# A nanobody against a DUF2384 domain-containing protein

A tryptophan set in a helix is the landmark of this site on the target, a DUF2384 domain-containing protein from Alphaproteobacteria. Around it lie helical leucines and a valine, one loop bearing an aspartate, and another bearing arginines. Every structure and binding effect described here is predicted by computation, and none is measured.

Target sequence: MSAAKSVAAAVSGSIDTAQTRDALEIFSEIAEHWGLSTDQQINLLGSPARSTFFKWKKEGGTLPADTQERLSHIYSIYKALEILLPDTSVADGWMKRSNRAFAGESALERALTGLSGVYEVRRYLDAQRG

Starting nanobody: EVQLVESGGGLVQAGGSLRLSCAASGSISDIYAMGWYRQAPGKQRVVVASILVDGKINYSNSVKGRFTISRDNAKNTVYLQMNSLKPEDTAVYYCWLVTPPLDRYWGQGTQVTVSS

Backbone model:
């Protein structure tokens, strides 16, 4: 029942209406773990219109390629943290913690700067895995 | 360089108690989290308890209510008070430490054996 299993399914294939809703449900669980505001969630998904964001969550729909890429990175970040750190609470708290690896910003602050920031956080964590 | 040394393990009858200690030494400027894993023979390591720098504590369901994690920041030491011990608690217990930005350290382990 972990977000990790559903994340893999959402990333690996074409996304249709039902898969979009499932993918956004998983993203919402991750967002809850990381304590993200609605504005932060919208930002991380590529800044869709607020109505579009809620429509995706409620009814599904077609995700832009940029949003699909962002979700892939976000899921990978979440999985990497769960692998690297022994406890969910320790893993969930890392995203908001000030961090010298990101020049004193949190990983979340870096991810909110745009897709390149999201990718930077993912790459940092992938390098820690080995 | 950081080293972790566990102590306090041993043999105890079911229903008994043990207190584990883990002292961290070396160049430690900041601690993000400390905690405990355990590994039973032939099994994977599993989380037991964790304590974060802000004081947040988490326990696995199997030990909640029976085990208590605490720390002494002045000594860079984490403790695990284990009460109402069961044979299924038998394992090697490892402490761990996470320092910023994401450095992770493990102890050598201390054996806990709970006889029925």
């Amino acid at each position: 029942m972990s977000a990790a299993k559903s994340v893999a399914a959402a990333v690996s294939g074409s996304i249709d209406t039902a898969q979009t809703r499932d993918a956004l449900e998983i993203f919402s669980e991750i967002a809850e773990h990381w304590g993200l505001s609605t504005d932060q969630q919208i930002n991380l998904l590529g800044s869709p219109a607020r109505s579009t964001f809620f429509k995706w969550k409620k009814e599904g729909g077609t995700l832009p390629a940029d949003t699909q890429e962002r979700l892939s990175h976000i899921y990978s970040i979440y999985k990497a943290l769960e692998i690297l750190l022994p406890d969910t609470s320790v893993a969930d708290g890392w995203m908001k913690r000030s961090n010298r690896a990101f020049a004193g910003e949190s990983a979340l602050e870096r991810a909110l700067t745009g897709l390149s920031g999201v990718y930077e956080v993912r790459r940092y964590l992938d390098a820690q895995r080995g | 360089e950081v080293q972790l040394v566990e102590s306090g393990g041993g043999l105890v009858q079911a229903g008994g108690s043990l207190r584990l200690s883990c002292a961290a030494s070396g160049s430690i400027s900041d601690i993000y989290a400390m905690g405990w894993y355990r590994q039973a023979p032939g099994k994977q390591r599993v989380v037991v308890a964790s304590i974060l720098v802000d004081g947040k504590i988490n326990y696995s369901n199997s030990v909640k209510g029976r085990f208590t994690i605490s720390r002494d920041n002045a000594k860079n030491t984490v403790y695990l008070q284990m009460n109402s011990l069961k044979p299924e608690d038998t394992a090697v217990y490892y402490c761990w430490l996470v320092t910023p930005p994401l450095d992770r350290y493990w102890g050598q382990g201390t054996q806990v054996t709970v006889s029925s």

Numbering runs sequentially along each chain and follows no antibody scheme. Each variant is made from, and compared with, the best design so far, called the current lead.

## CDR2 and the flanks of the hydrophobic patch

Binder S50, in CDR2, hydrogen-bonds to target D87 and rests against it. What does S50R do?

Prediction: The calculation strongly disfavors it and finds no reliable binding arrangement. Arginine could complement the aspartate's charge, but probably lacks room here.

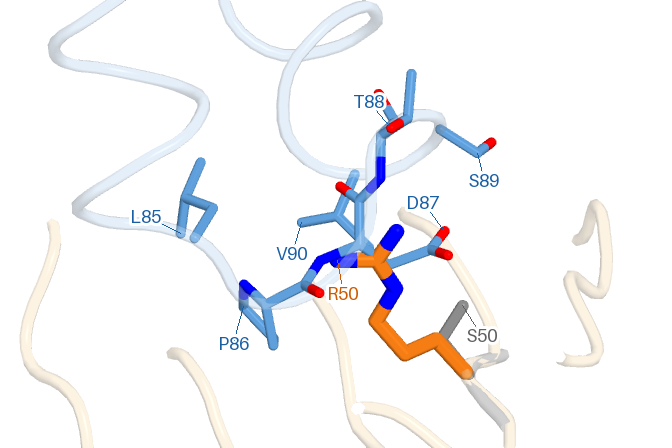
S50R laid onto the earlier pose near target D87, with the old side chain gray, the new one orange and target residues blue. Each close-up shows one of several predicted models, with close polar atoms joined by dashes; the discussion ignores those that don't recur across predictions.

Binder R104, in CDR3, lies against target L84 and L85. How does R104L fare?

Prediction: Predicted affinity falls. The new leucine touches target P86 instead, suggesting that arginine's long chain is better able to reach the target leucines.

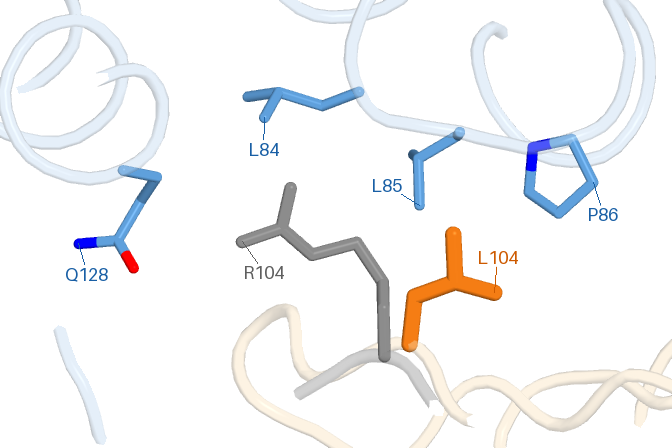
R104L with target L84, L85, P86 and Q128.

Binder Y32, in CDR1, contacts target V90, W94 and R97 and hydrogen-bonds to the backbone of the first two. What follows from Y32D?

Prediction: Computed affinity is about the same, and the mutation is not kept. Aspartate forms a salt bridge with target R97, while other binder residues gain contacts with target S89, V90 and N99. These gains may offset the loss of the ring.

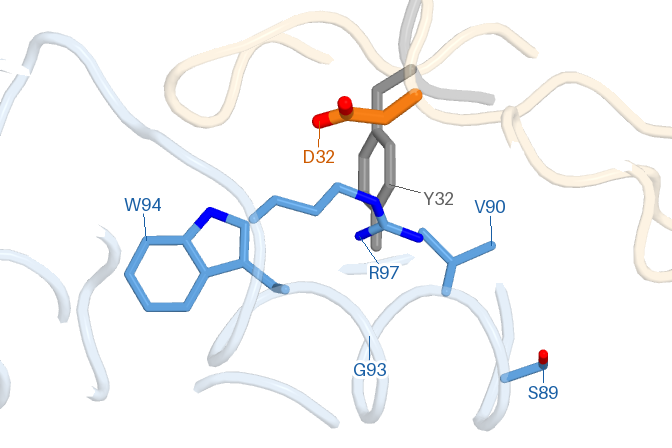
Y32D with target V90, W94 and R97.

What if S50H puts histidine in place of the binder serine bonded to target D87?

Prediction: Predicted affinity falls sharply, and the complex cannot be modelled with confidence. Like arginine, histidine may be too bulky for this spot.

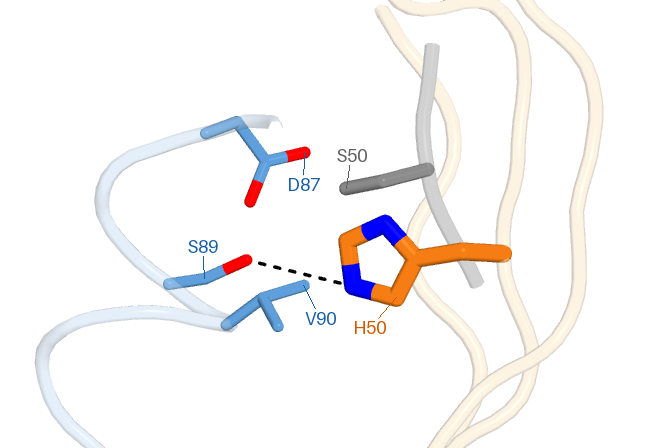
S50H with target D87, S89 and V90.

Binder L52, in CDR2, leans on target V90. What is the effect of L52F?

Prediction: This variant is disfavored by the calculation. The ring touches target S89 as well as V90, so the contacts alone do not explain the decline.

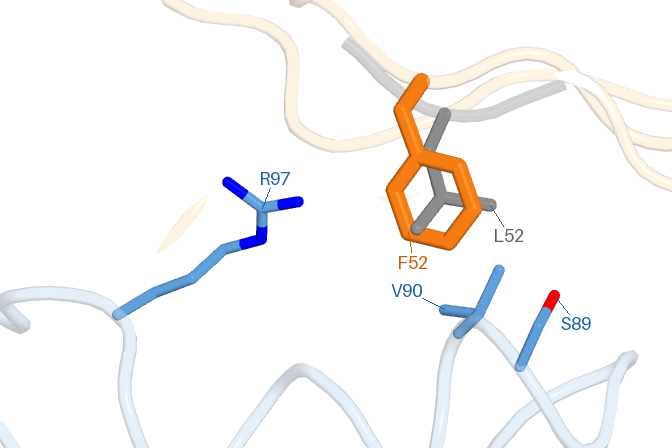
L52F with target S89, V90 and R97.

How does R104T do, replacing the binder arginine beside target L84 and L85 with a small polar residue?

Prediction: Expected affinity falls. Threonine meets target P86 instead; binder L102 picks up target L84, and binder P101 loses its packing against target R100. Shorter reach is again a plausible cause.

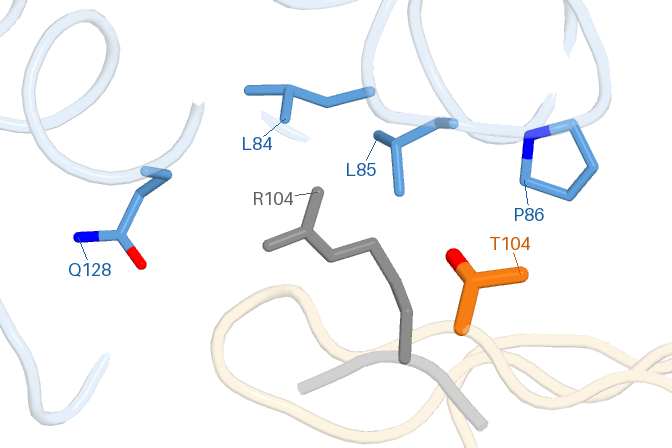
R104T with target L84, L85, P86 and Q128.

Binder N58, in CDR2, sits against target D87 and hydrogen-bonds to both D87 and S89. What happens with N58L?

Prediction: Predicted affinity drops steeply, with no dependable placement of the nanobody. Leucine is similar in size, so the loss of the amide's hydrogen bonds is the likely problem.

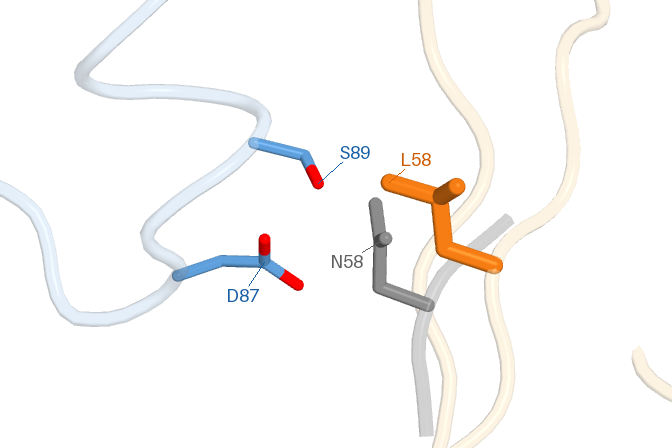
N58L with target D87 and S89.

Does S50P, which removes the binder hydroxyl next to target D87, change anything?

Prediction: The calculation disfavors it. Proline still touches D87 but loses the hydrogen bond, while binder Y32 gains one to the backbone of target G93. Proline's compactness may explain why it costs less than arginine or histidine.

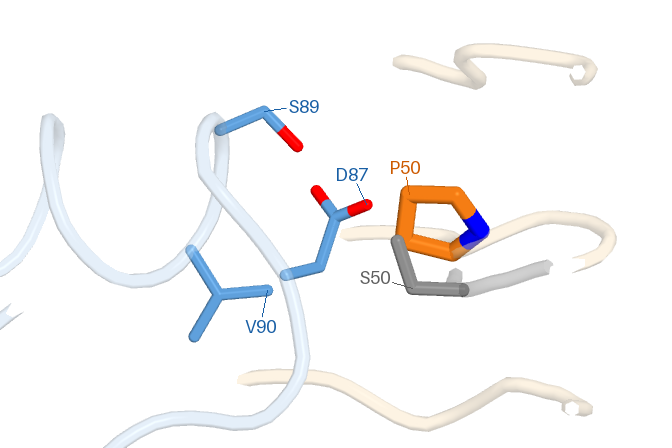
S50P with target D87, S89 and V90.

What comes of R104I, which puts a branched hydrocarbon where the binder arginine meets target L84 and L85?

Prediction: It is heavily disfavored, and the calculation settles on no trustworthy complex. All three replacements lack arginine's length and charge, though the contacts do not show why isoleucine fares worst.

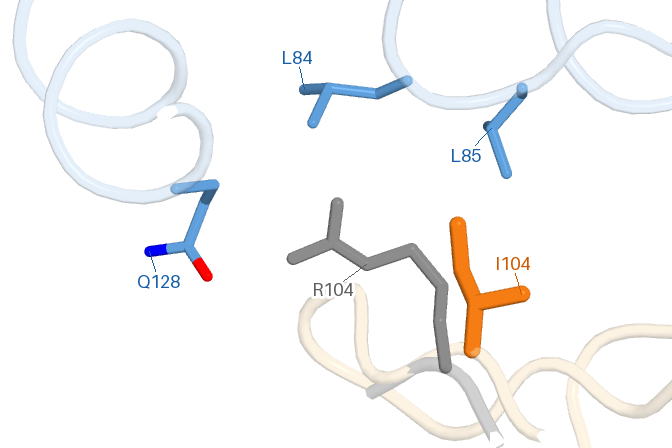
R104I with target L84, L85 and Q128.

## The tip of CDR3

Binder L102 nestles among target L85, W94, Y124 and Q128. How does the switch to its isomer, L102I, turn out?

Prediction: Predicted affinity rises, and this variant replaces the starting design as the current lead. Isoleucine keeps those partners and adds target L84, while binder P101 gains contact with target Y124. Branching nearer the backbone appears to suit this largely hydrophobic pocket.

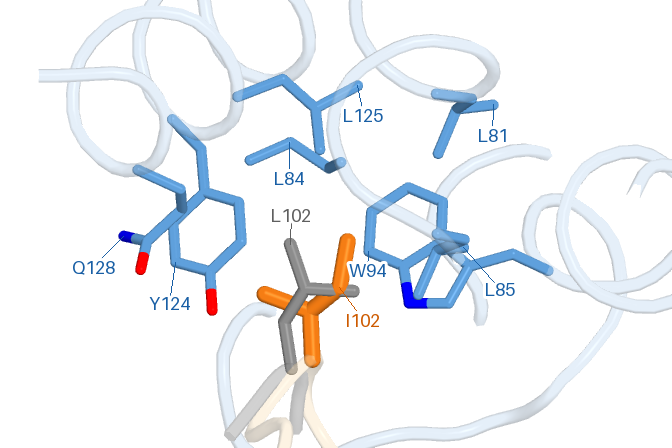
L102I with target L84, L85, W94, Y124 and Q128.

Binder P100 hydrogen-bonds through its backbone to target R100. What does P100N bring?

Prediction: The calculation favors it, so P100N joins L102I in the current lead. Asparagine keeps that bond, rests against target R100 and adds hydrogen bonds to the backbone of target S98 and R100. Binder D30 gains a salt bridge to that arginine, while binder P101 stops packing against it. An amide, which can donate and accept hydrogen bonds, probably suits this loop's exposed backbone.

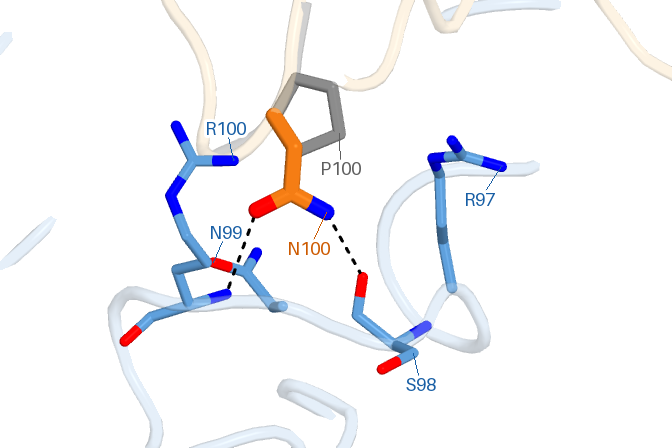
P100N with target R97, S98, N99 and R100.

## CDR1 beside target V90 and R97

Binder Y32 spans target V90, W94 and R97, bonding to the helix backbone. What about Y32K?

Prediction: Computed affinity falls a long way, and no convincing bound structure emerges. Since aspartate is tolerated here in the starting design, repulsion from target R97 is a likelier cause than loss of the ring alone.

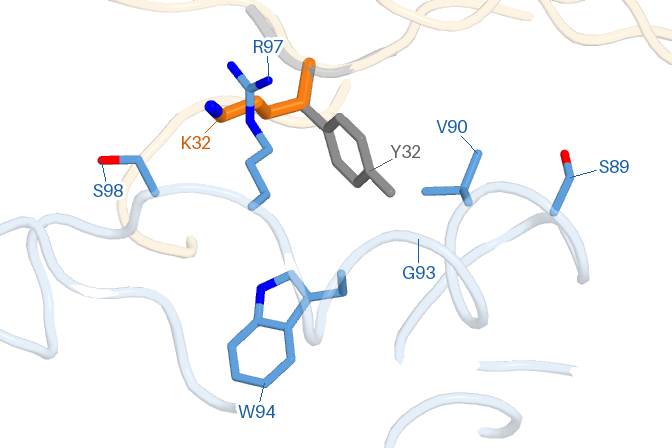
Y32K laid onto the earlier pose near target V90, W94 and R97.

Binder A33 touches target V90. How does the interface respond to A33V?

Prediction: The variant is strongly disfavored by the calculation, leaving its binding geometry uncertain. The space against V90 may admit little more than a methyl group.

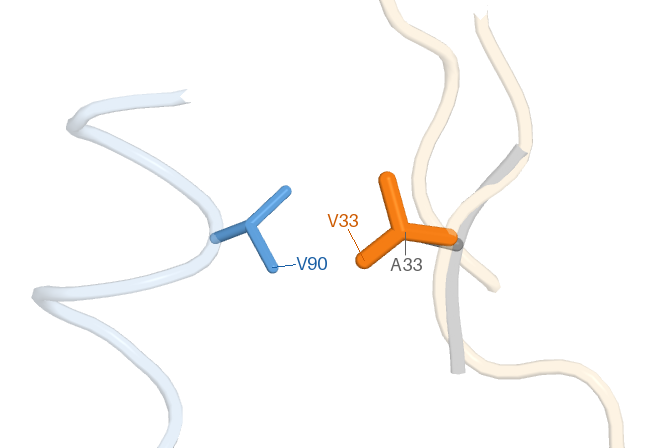
A33V laid onto the earlier pose near target V90.

Binder I31 only grazes target R97. What is the result of I31D?

Prediction: Predicted affinity falls greatly, with no credible docked arrangement despite the chance of a salt bridge. So marginal a contact does not explain this; isoleucine may help hold CDR1 in shape.

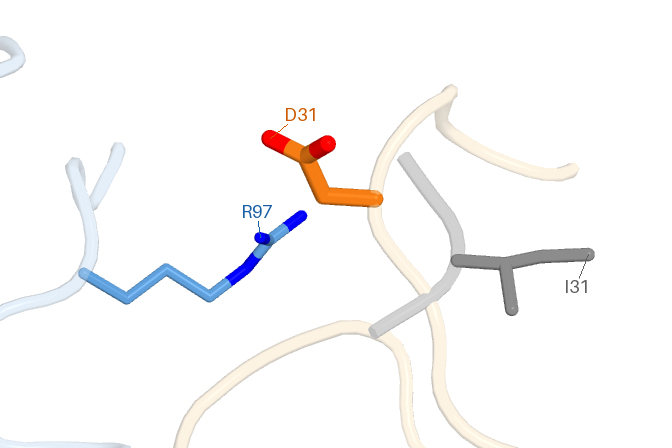
I31D laid onto the earlier pose near target R97.

## From CDR3 across to CDR2

In the current lead, binder I102 contacts target L85, W94, Y124 and Q128. What does I102V do?

Prediction: The calculation disfavors it by a wide margin. Valine no longer reaches target W94, and binder N100 loses its packing against target R100. Being one carbon shorter probably leaves the pocket underfilled.

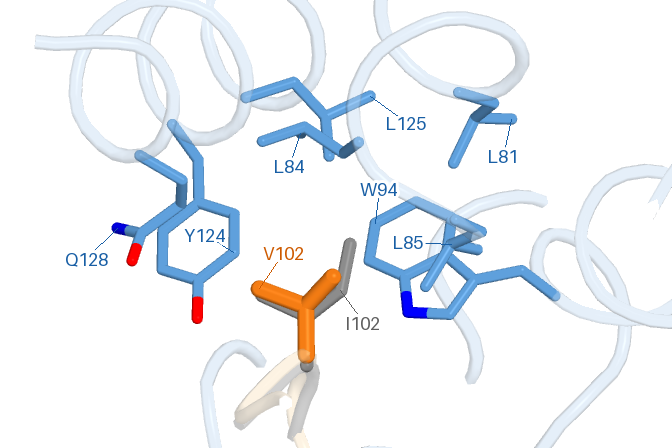
I102V with target L85, W94, Y124 and Q128.

Binder P101 now touches target A101 and hydrogen-bonds through its backbone to target W94. How does P101Q compare?

Prediction: Modelled affinity rises, and the mutation is carried forward. Glutamine lies along target N99 and R100 and hydrogen-bonds to both, while its backbone bonds to target Y124. Binder N100 gives up its contacts with target R100 and gains a backbone bond to target W94. Binder S29 also bonds to target R100, and binder V47 meets target P86. The benefit may come from both the new amide and this wider adjustment.

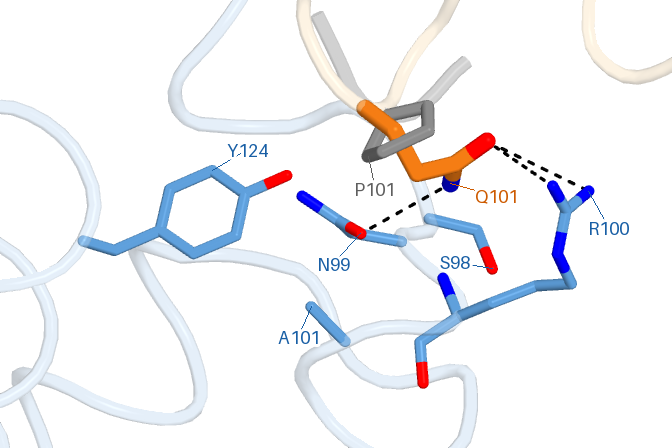
P101Q with target N99, R100, A101 and Y124.

Binder L52 still rests on target V90. What happens with L52K?

Prediction: Predicted affinity is essentially unchanged, and the current lead keeps leucine. Lysine touches target S89 and V90 and hydrogen-bonds to the side chain and backbone of S89. Binder R104 gains contact with target L84, but binder N58 loses its bond to S89, so the changes may cancel.

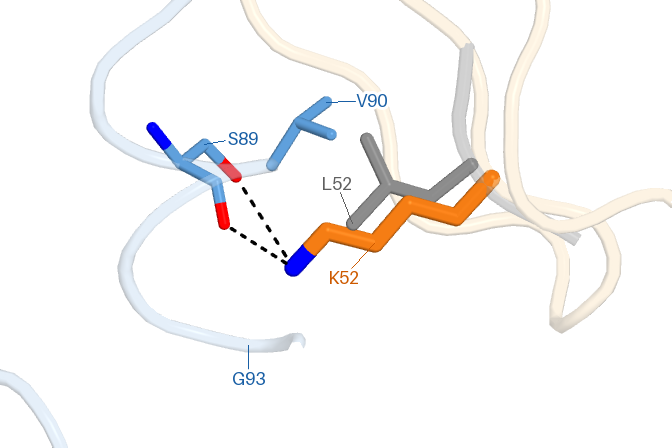
L52K with target S89, V90 and G93.

## The whole interface

The best design carries L102I, P100N and P101Q. Its predicted affinity is far above that of the start, and its interface is modelled with confidence.

Final nanobody: EVQLVESGGGLVQAGGSLRLSCAASGSISDIYAMGWYRQAPGKQRVVVASILVDGKINYSNSVKGRFTISRDNAKNTVYLQMNSLKPEDTAVYYCWLVTNQIDRYWGQGTQVTVSS

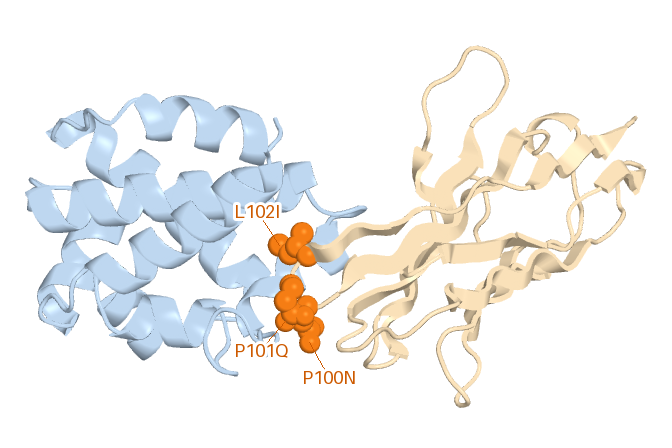
The final complex, with the target pale blue, the binder pale orange and the side chains changed by L102I, P100N and P101Q as orange spheres.

The predictions favor a CDR3 that meets two kinds of surface. Against target L84, L85 and W94, binder position 102 does best with isoleucine, ahead of leucine and well ahead of valine. Along the target loop from R97 to R100, the hydrogen-bonding amides of binder N100 and Q101 are preferred to prolines. Arginine beats each shorter replacement tried at binder position 104, and in the final model it bonds to the backbone of target Q128.

Around target D87, S89 and V90, the calculation favors the binder's small polar S50 and N58 and its compact A33. Binder position 32 accepts tyrosine or aspartate, and position 52 accepts leucine or lysine. On the binder, the predictions argue against extra bulk at 33 or 50, loss of hydrogen bonding at 50 or 58, phenylalanine at 52, lysine at 32 and aspartate at 31.